# Fitting a Minibinder to a RidA Surface

A lone aspartate, on a helix beside a stretch of small residues, marks the binding site on the target, a bacterial RidA family protein. An 87-residue minibinder covers this site with two helices and a loop. Every structure and binding outcome here is computed, and none is measured.

Target sequence: MTIEGPRSILVSGAPRPIGAYSQAVVTAPGARLVFTAGQIGLDPKTGEVVPGGVGEETGQALRNVAAVLAGASLSLADVVKATVFLADMGDFQAMNEVYGRHFPESPPARSTIAAAGLPRGARVEIEVVAAAPGA

Starting binder: DDEAEELLIELFVRLDEIIIDLMDAAKGEEGGEEIRAALSHLRRRSIALQRYLHQAIREAQAAARGEEPDFSDIIPASAADIELLRQ

Folding the sequences together gives this model.
Amino acid sequence: MTIEGPRSILVSGAPRPIGAYSQAVVTAPGARLVFTAGQIGLDPKTGEVVPGGVGEETGQALRNVAAVLAGASLSLADVVKATVFLADMGDFQAMNEVYGRHFPESPPARSTIAAAGLPRGARVEIEVVAAAPGA
Amino acid sequence: DDEAEELLIELFVRLDEIIIDLMDAAKGEEGGEEIRAALSHLRRRSIALQRYLHQAIREAQAAARGEEPDFSDIIPASAADIELLRQ
Repeated sequence: MTIEGPRSILVSGAPRPIGAYSQAVVTAPGARLVFTAGQIGLDPKTGEVVPGGVGEETGQALRNVAAVLAGASLSLADVVKATVFLADMGDFQAMNEVYGRHFPESPPARSTIAAAGLPRGARVEIEVVAAAPGA
Repeated sequence: DDEAEELLIELFVRLDEIIIDLMDAAKGEEGGEEIRAALSHLRRRSIALQRYLHQAIREAQAAARGEEPDFSDIIPASAADIELLRQ
């Protein structure tokens, strides 16, 4: 078996990625998909949004996503698509720096937008789609 | 009842964070590409172990209740996962 997991697509006919994302990701045939709810930087032990700003919130949101995925025996390595919602697009760089650390290899496809507002006054919310590795 | 699964999840999420942090720290360093490749292999084995242990926990709990284990909401360890663990 030469391919067991998702594959990133990079074509010259579209702009090169300017951040930690792939232009697209193709799943293996028969892949099972896991769709998460959006996660904000809520500390599951305290029930509070973590202090320290959008960078700290991004890290905690991704830890929360990772915990949800681990419940299905998946990890952030299995994410094929992420959607990042920011309270303010001015936070993009700070979010992106932390986000990129969590996807050190073949990053998922990604959309990032600013929302009119997020729950609990959060600065970031992240939802993902992950794919089970091919058989 | 679910304490074993919750501990497994917490353990492997934290382990994956450590591996990711080490991969980030190696970025741009001399010999860093070799270190990152080794960490990538470790990460694959960690995920395989997580699947193996998650499945084993459910099997043990189901056996204790006289039930069949339910794997419908998790990714069980594949033959490839088991092979990685044997290496």

Each round makes substitutions in the current lead, the best binder so far, and only a predicted improvement is carried forward.

## The charged contacts and the loop's edge

Round 1 changes Asp16 to Glu, Asp24 to Gln and Arg51 to Glu. On the target, Asp16 grazes Ser75 and Asp24 forms a salt bridge with Arg101, while Arg51 pairs with Asp78, rests on Pro133 and hydrogen-bonds to the Ser73 backbone. The set is expected to weaken the complex greatly, and no reliable binding mode emerges. Repulsion between Glu51 and target Asp78 is a plausible cause, though the other substitutions may contribute.

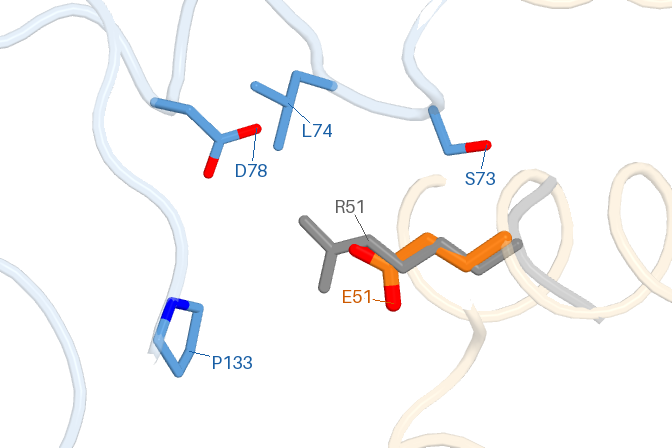
Arg51 to Glu, with the old side chain gray, the new one orange, and target Ser73, Leu74, Asp78 and Pro133 blue. These views use one predicted model apiece and draw its polar contacts as dashes; a bond that most other predictions lack is treated as absent in the text.

Round 2 changes Asp73 to Thr, at a loop position that brushes target Arg32, Gly71 and Ala72. Incorporating threonine is predicted to boost affinity, and this variant becomes the current lead. Its contacts remain just as faint and do not explain the gain.

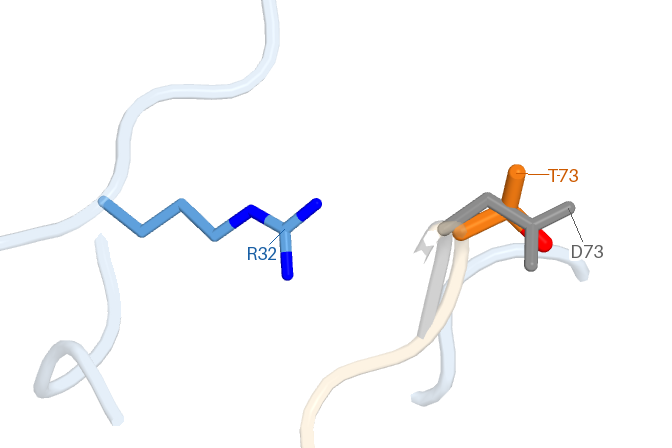
Asp73 to Thr beside target Arg32.

## The first helix and the loop

Round 3 changes Ile20 to Gln, where the first helix lies against target His102 and Pro104. For this substitution, predicted binding is far lower. The binder finds no dependable placement, which suggests that these rings need a nonpolar partner. An amide is costly to bury without hydrogen bonds.

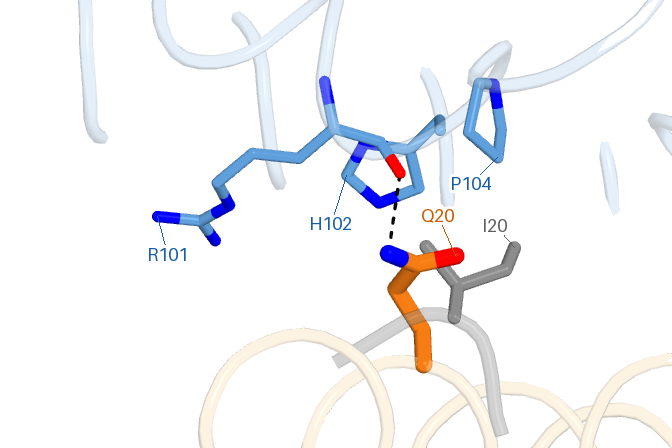
Ile20 to Gln near target Arg101, His102 and Pro104.

Round 4 changes Ile74 to Asp. The isoleucine touches target Ala72, and its backbone hydrogen-bonds to target Arg32. The substitution is expected to weaken the complex greatly. Asp74 still meets Ala72 but loses the hydrogen bond, and its charge probably suits the alanine's methyl group poorly.

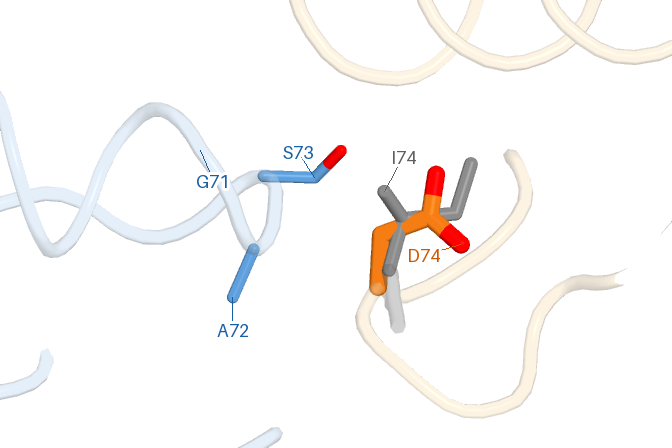
Ile74 to Asp near target Gly71, Ala72 and Ser73.

Round 5 combines Glu17 to Asp, Thr73 to Asp and Ile74 to Asp. Glu17 forms a salt bridge with target Arg63, and both loop residues lie by target Arg32 and Ala72. Incorporating all three is predicted to reduce affinity sharply, leaving no credible arrangement of the complex. Each loop aspartate has already compared poorly, so the effect of shortening Glu17 remains unknown.

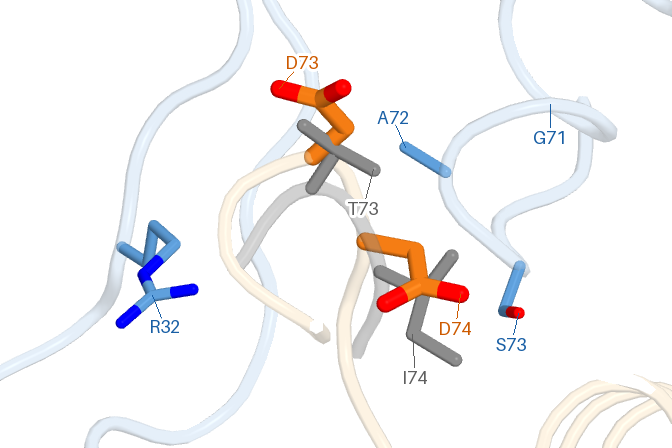
Ile74 to Asp and Thr73 to Asp near target Arg32 and Ala72.

Round 6 changes Ile20 to Met, again facing target His102 and Pro104. For methionine, modelled binding is about steady, and the current lead stays. Met20 keeps both contacts. Taken with the glutamine result, this suggests that nonpolar character matters more here than exact shape.

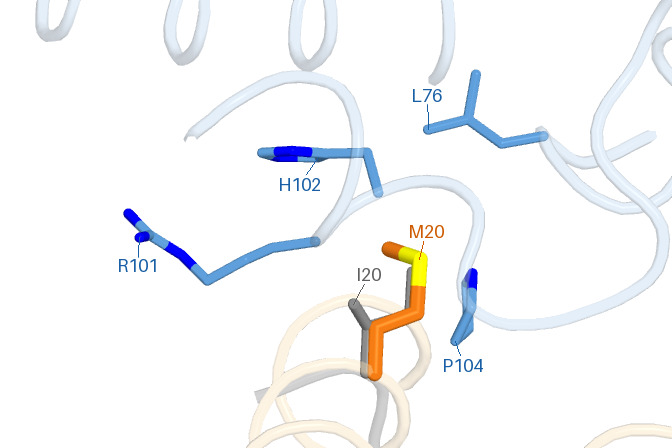
Ile20 to Met near target His102 and Pro104.

## The helices around target Ala70 and Ser73

Round 7 changes Asp24 to Trp, Gln50 to His and Arg51 to Leu. The old residues meet, respectively, target Arg101, the Leu74 backbone, and Ser73 with Asp78. The combination is expected to weaken the complex. Trp24 stays against Arg101 and His50 engages target Ala70 and Ser73, but Leu51 merely leans on Ser73. Losing the arginine's salt bridge and hydrogen bond may outweigh the new packing.

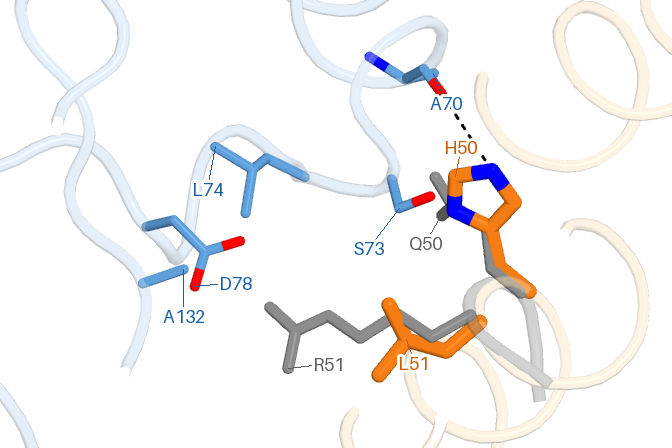
Gln50 to His and Arg51 to Leu near target Ala70, Ser73 and Asp78.

Round 8 changes Ile9 to Glu, His54 to Phe and Ile74 to Leu. Ile9 covers target Ala67, Ala70 and Gly71; His54 touches target Gly71 and hydrogen-bonds to Ser73; Ile74 meets target Arg32 and Ala72. Incorporating the set is predicted to reduce affinity. Glu9 retains only Ala70, Phe54 cannot make the hydrogen bond, and Leu74 trades Arg32 for Ser73. Any of these losses could be responsible.

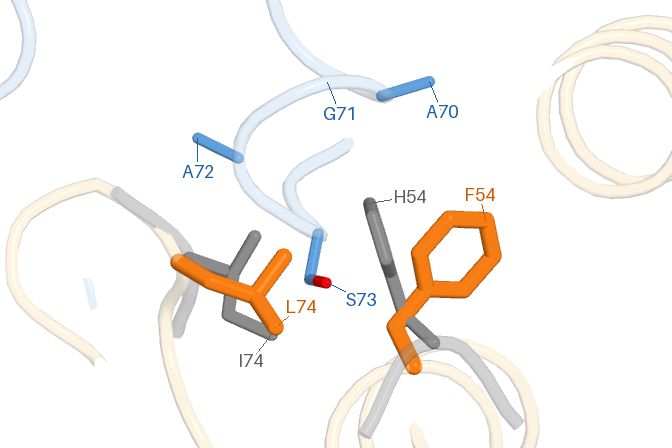
Ile74 to Leu and His54 to Phe near target Gly71, Ala72 and Ser73.

Round 9 changes only His54 to Gln, opposite target Gly71 and Ser73. For glutamine, computed binding is lower. Gln54 hydrogen-bonds to target Ser73 and the Ala70 backbone but no longer lies against Gly71. The histidine ring's fit over the glycine may be worth more than an added hydrogen bond.

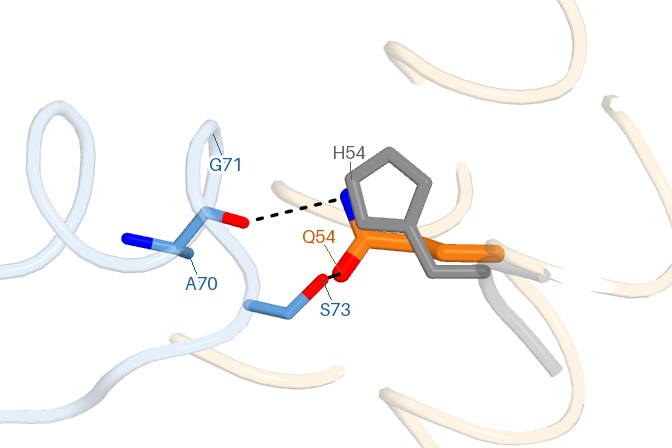
His54 to Gln near target Ala70, Gly71 and Ser73.

## From target His102 across to Ser73

Round 10 changes Glu17 to Met, Ile20 to Leu and Asp24 to Tyr. The old residues contact, respectively, target Arg63, His102 with Pro104, and Arg101. The trio is expected to strengthen the complex and is carried forward. Met17 gives up the salt bridge but spans Arg63 and His102, while Leu20 and Tyr24 keep their predecessors' partners. A broader nonpolar face probably helps, although no single substitution can take the credit.

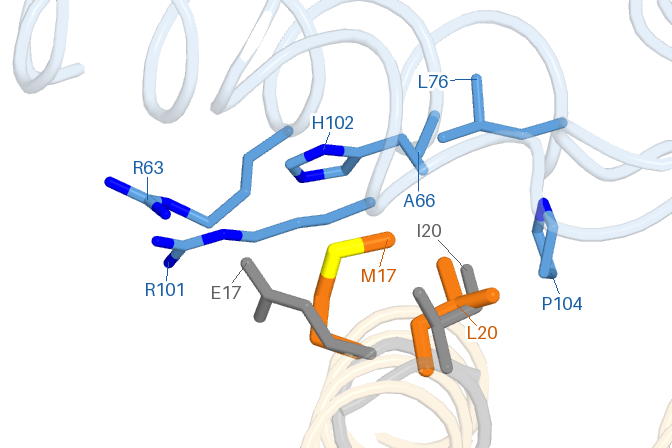
Ile20 to Leu and Glu17 to Met near target Arg63, His102 and Pro104.

Round 11 changes Tyr24 to Ala, Ser72 to Asp and Ile74 to Asp. Tyr24 rests on target Arg101, the Ser72 backbone hydrogen-bonds to target Arg32, and Ile74 touches target Ala72. Incorporating these substitutions is predicted to reduce affinity. Positions 24 and 74 keep their partners, but Asp72 only skims Arg32. The loop again seems ill suited to added aspartates, despite the nearby arginine.

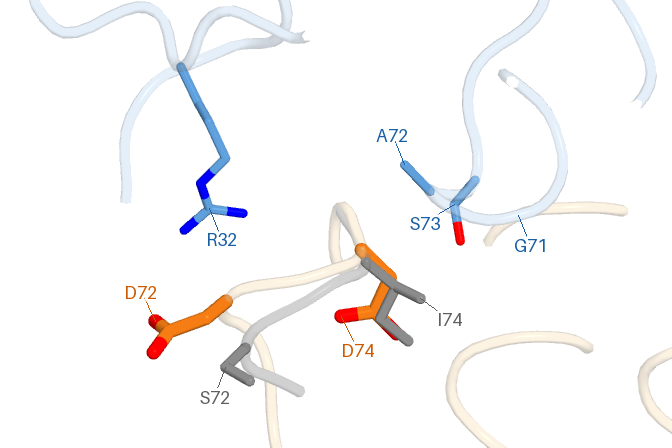
Ile74 to Asp and Ser72 to Asp near target Arg32 and Ala72.

Round 12 changes Leu20 to Ile, Ala48 to Arg and His54 to Arg. Leu20 meets target His102 and Pro104, Ala48 has no lasting contact, and His54 meets target Gly71 and Ser73. For this set, predicted binding is far lower. Ile20 keeps both partners and Arg48 finds none, while Arg54 gains hydrogen bonds to the target backbone but stops packing against Gly71. As in round 9, losing that fit may matter, though here it is not isolated.

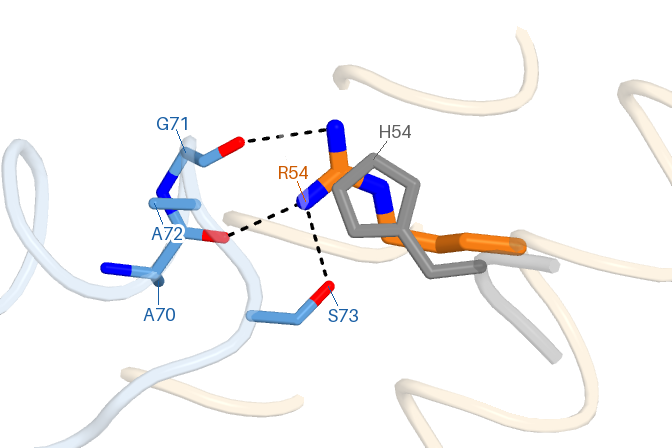
His54 to Arg near target Ala70, Gly71 and Ser73.

## Around target Arg63, Ala77 and Asp78

Round 13 changes Met17 to Ser, Arg51 to Thr and Phe71 to Asp. Met17 spans target Arg63 and His102, Arg51 engages target Ser73, Asp78 and Pro133, and Phe71 grazes target Arg32. Together the substitutions are expected to weaken the complex greatly. Ser17 and Asp71 lose touch with the target, and Thr51 keeps only the Ser73 backbone bond. The shorter side chains probably cannot reach their former partners.

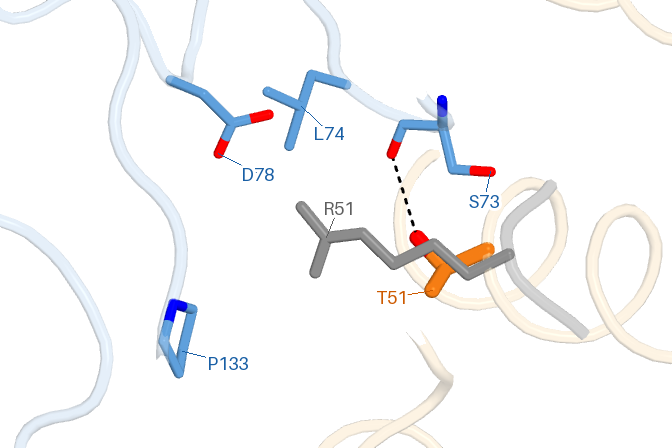
Arg51 to Thr near target Ser73, Asp78 and Pro133.

Round 14 changes Arg14 to Glu, where the arginine sits near the similarly charged target Lys45. Incorporating glutamate is predicted to leave affinity essentially unaltered, so it is not kept. Glu14 forms a salt bridge with target Arg63, but such a pair may only just repay the cost of displacing water.

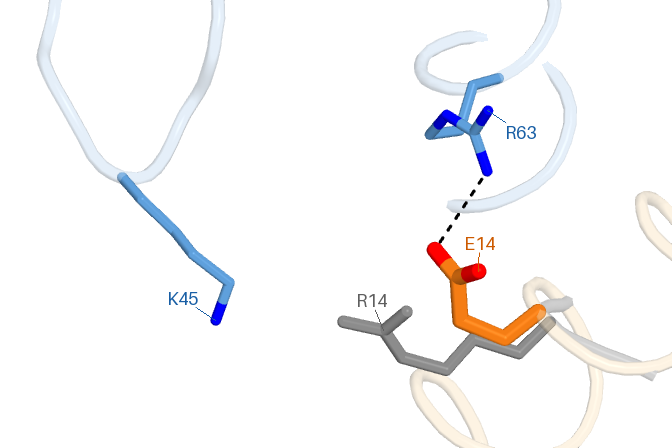
Arg14 to Glu near target Lys45 and Arg63.

Round 15 changes Asp16 to Ile, Arg51 to Ser and Ser78 to Thr. Asp16 brushes target Ser75 and Leu76, Arg51 holds target Ser73, Asp78 and Pro133, and binder Ser78 has no regular partner. For this combination, modelled binding is far lower, and the binder cannot be placed with confidence. Removal of Arg51 is the likeliest cause, since every variant lacking it fares poorly.

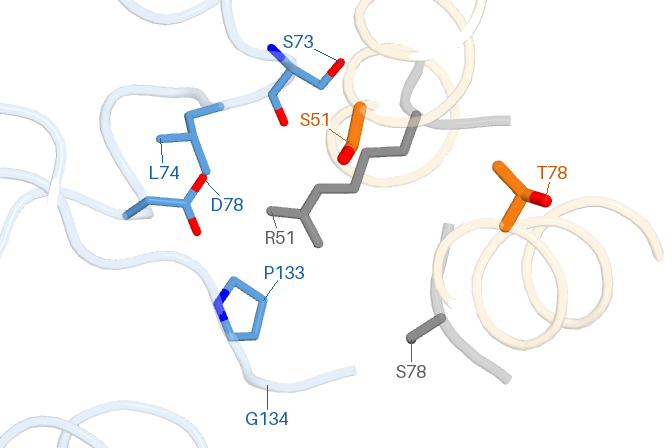
Arg51 to Ser and Ser78 to Thr, overlaid on the earlier design's pose, near target Ser73, Asp78 and Pro133.

Round 16 changes Arg43 to Ala, shortening a side chain that lies against target Ala77. The substitution is expected to weaken the complex. Ala43 makes no persistent contact, so the arginine's reach may be useful, or perhaps its charge, which paired with target Glu105 in earlier leads.

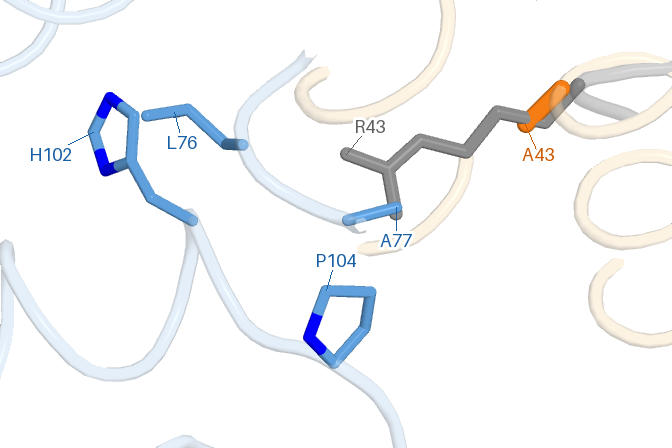
Arg43 to Ala near target Ala77 and Pro104.

## The target loop at Ser73 and Leu74

Round 17 changes Asp1 to Ser, Arg14 to Glu and Gln50 to Met. Asp1 has no steady partner, Arg14 is near target Lys45, and Gln50 now only skims target Ala70, Ser73 and Leu74. Incorporating the three is predicted to boost affinity, giving a new current lead. Met50 settles against Ser73 and Leu74, and binder Phe12 gains target Ala70 and Ser75, although Arg43 leaves target Ala77. Ser1 and Glu14 make no lasting contact, and Glu14 alone was neutral, so methionine is the likely but unproven contributor.

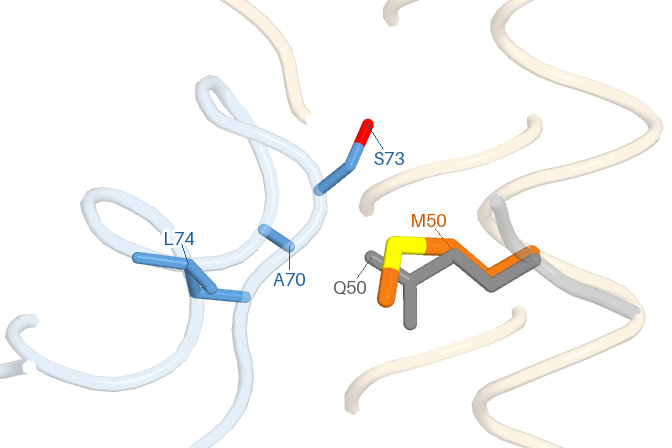
Gln50 to Met near target Ala70, Ser73 and Leu74.

Round 18 changes Ile74 to His, at the contact with target Ala72. For histidine, computed binding is lower. His74 keeps Ala72 and adds target Ser73, so the contacts do not account for the decline. The branched isoleucine may support the binder loop's shape better.

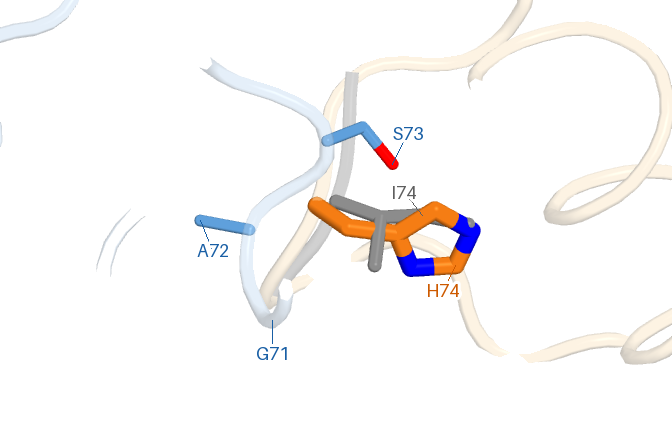
Ile74 to His near target Ala72 and Ser73.

Round 19 changes Met23 to Lys, Met50 to Phe and Thr73 to Asp. Met23 covers target Pro104 and Glu105, Met50 covers target Ser73 and Leu74, and Thr73 brushes target Gly71 and Ala72. The set is expected to weaken the complex. Lys23 gains a salt bridge with Glu105, Phe50 trades Leu74 for Ala70, and binder Ile9 loses target Ala67 and Gly71. The rigid ring may disturb the packing, and Asp73, still in faint contact, undoes round 2.

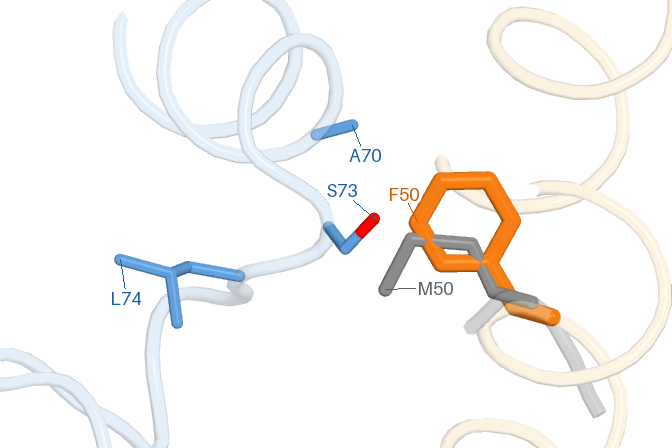
Met50 to Phe near target Ala70, Ser73 and Leu74.

## The whole interface

The best design comes from round 17 and is predicted to bind far better than the start. It carries Asp1 to Ser, Arg14 to Glu, Glu17 to Met, Ile20 to Leu, Asp24 to Tyr, Gln50 to Met and Asp73 to Thr.

Final binder: SDEAEELLIELFVELDMIILDLMYAAKGEEGGEEIRAALSHLRRRSIALMRYLHQAIREAQAAARGEEPDFSTIIPASAADIELLRQ

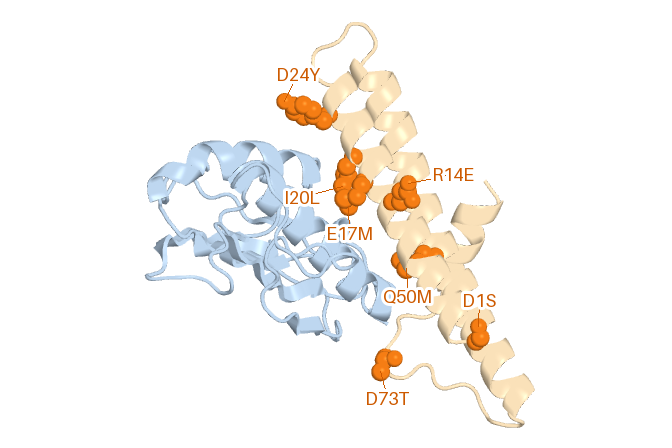
The final complex, with the target pale blue, the binder pale orange, and side chains that differ from the start as orange spheres.

On the binder's first helix, the predictions favor a largely nonpolar face: Ile9, Phe12 and Val13 over the target's alanines, and Met17, Leu20, Met23 and Tyr24 along target Arg101 through Glu105. On the second, they favor arginine at 43, flexible methionine at 50, arginine at 51 to pair with target Asp78, and histidine at 54 to cover target Gly71 while bonding to Ser73. In the binder's loop they favor Thr73 and Ile74, flanked by backbone hydrogen bonds from Ser72 and Ile75 to target Arg32 and Ala72. Several of these preferences, including Arg51, rest on combined substitutions or on contacts alone.

The predictions disfavor a polar amide at binder position 20, aspartate at 73 or 74, and replacing Arg51 or His54. On this surface they favor preserving close packing over trading it for another hydrogen bond or salt bridge.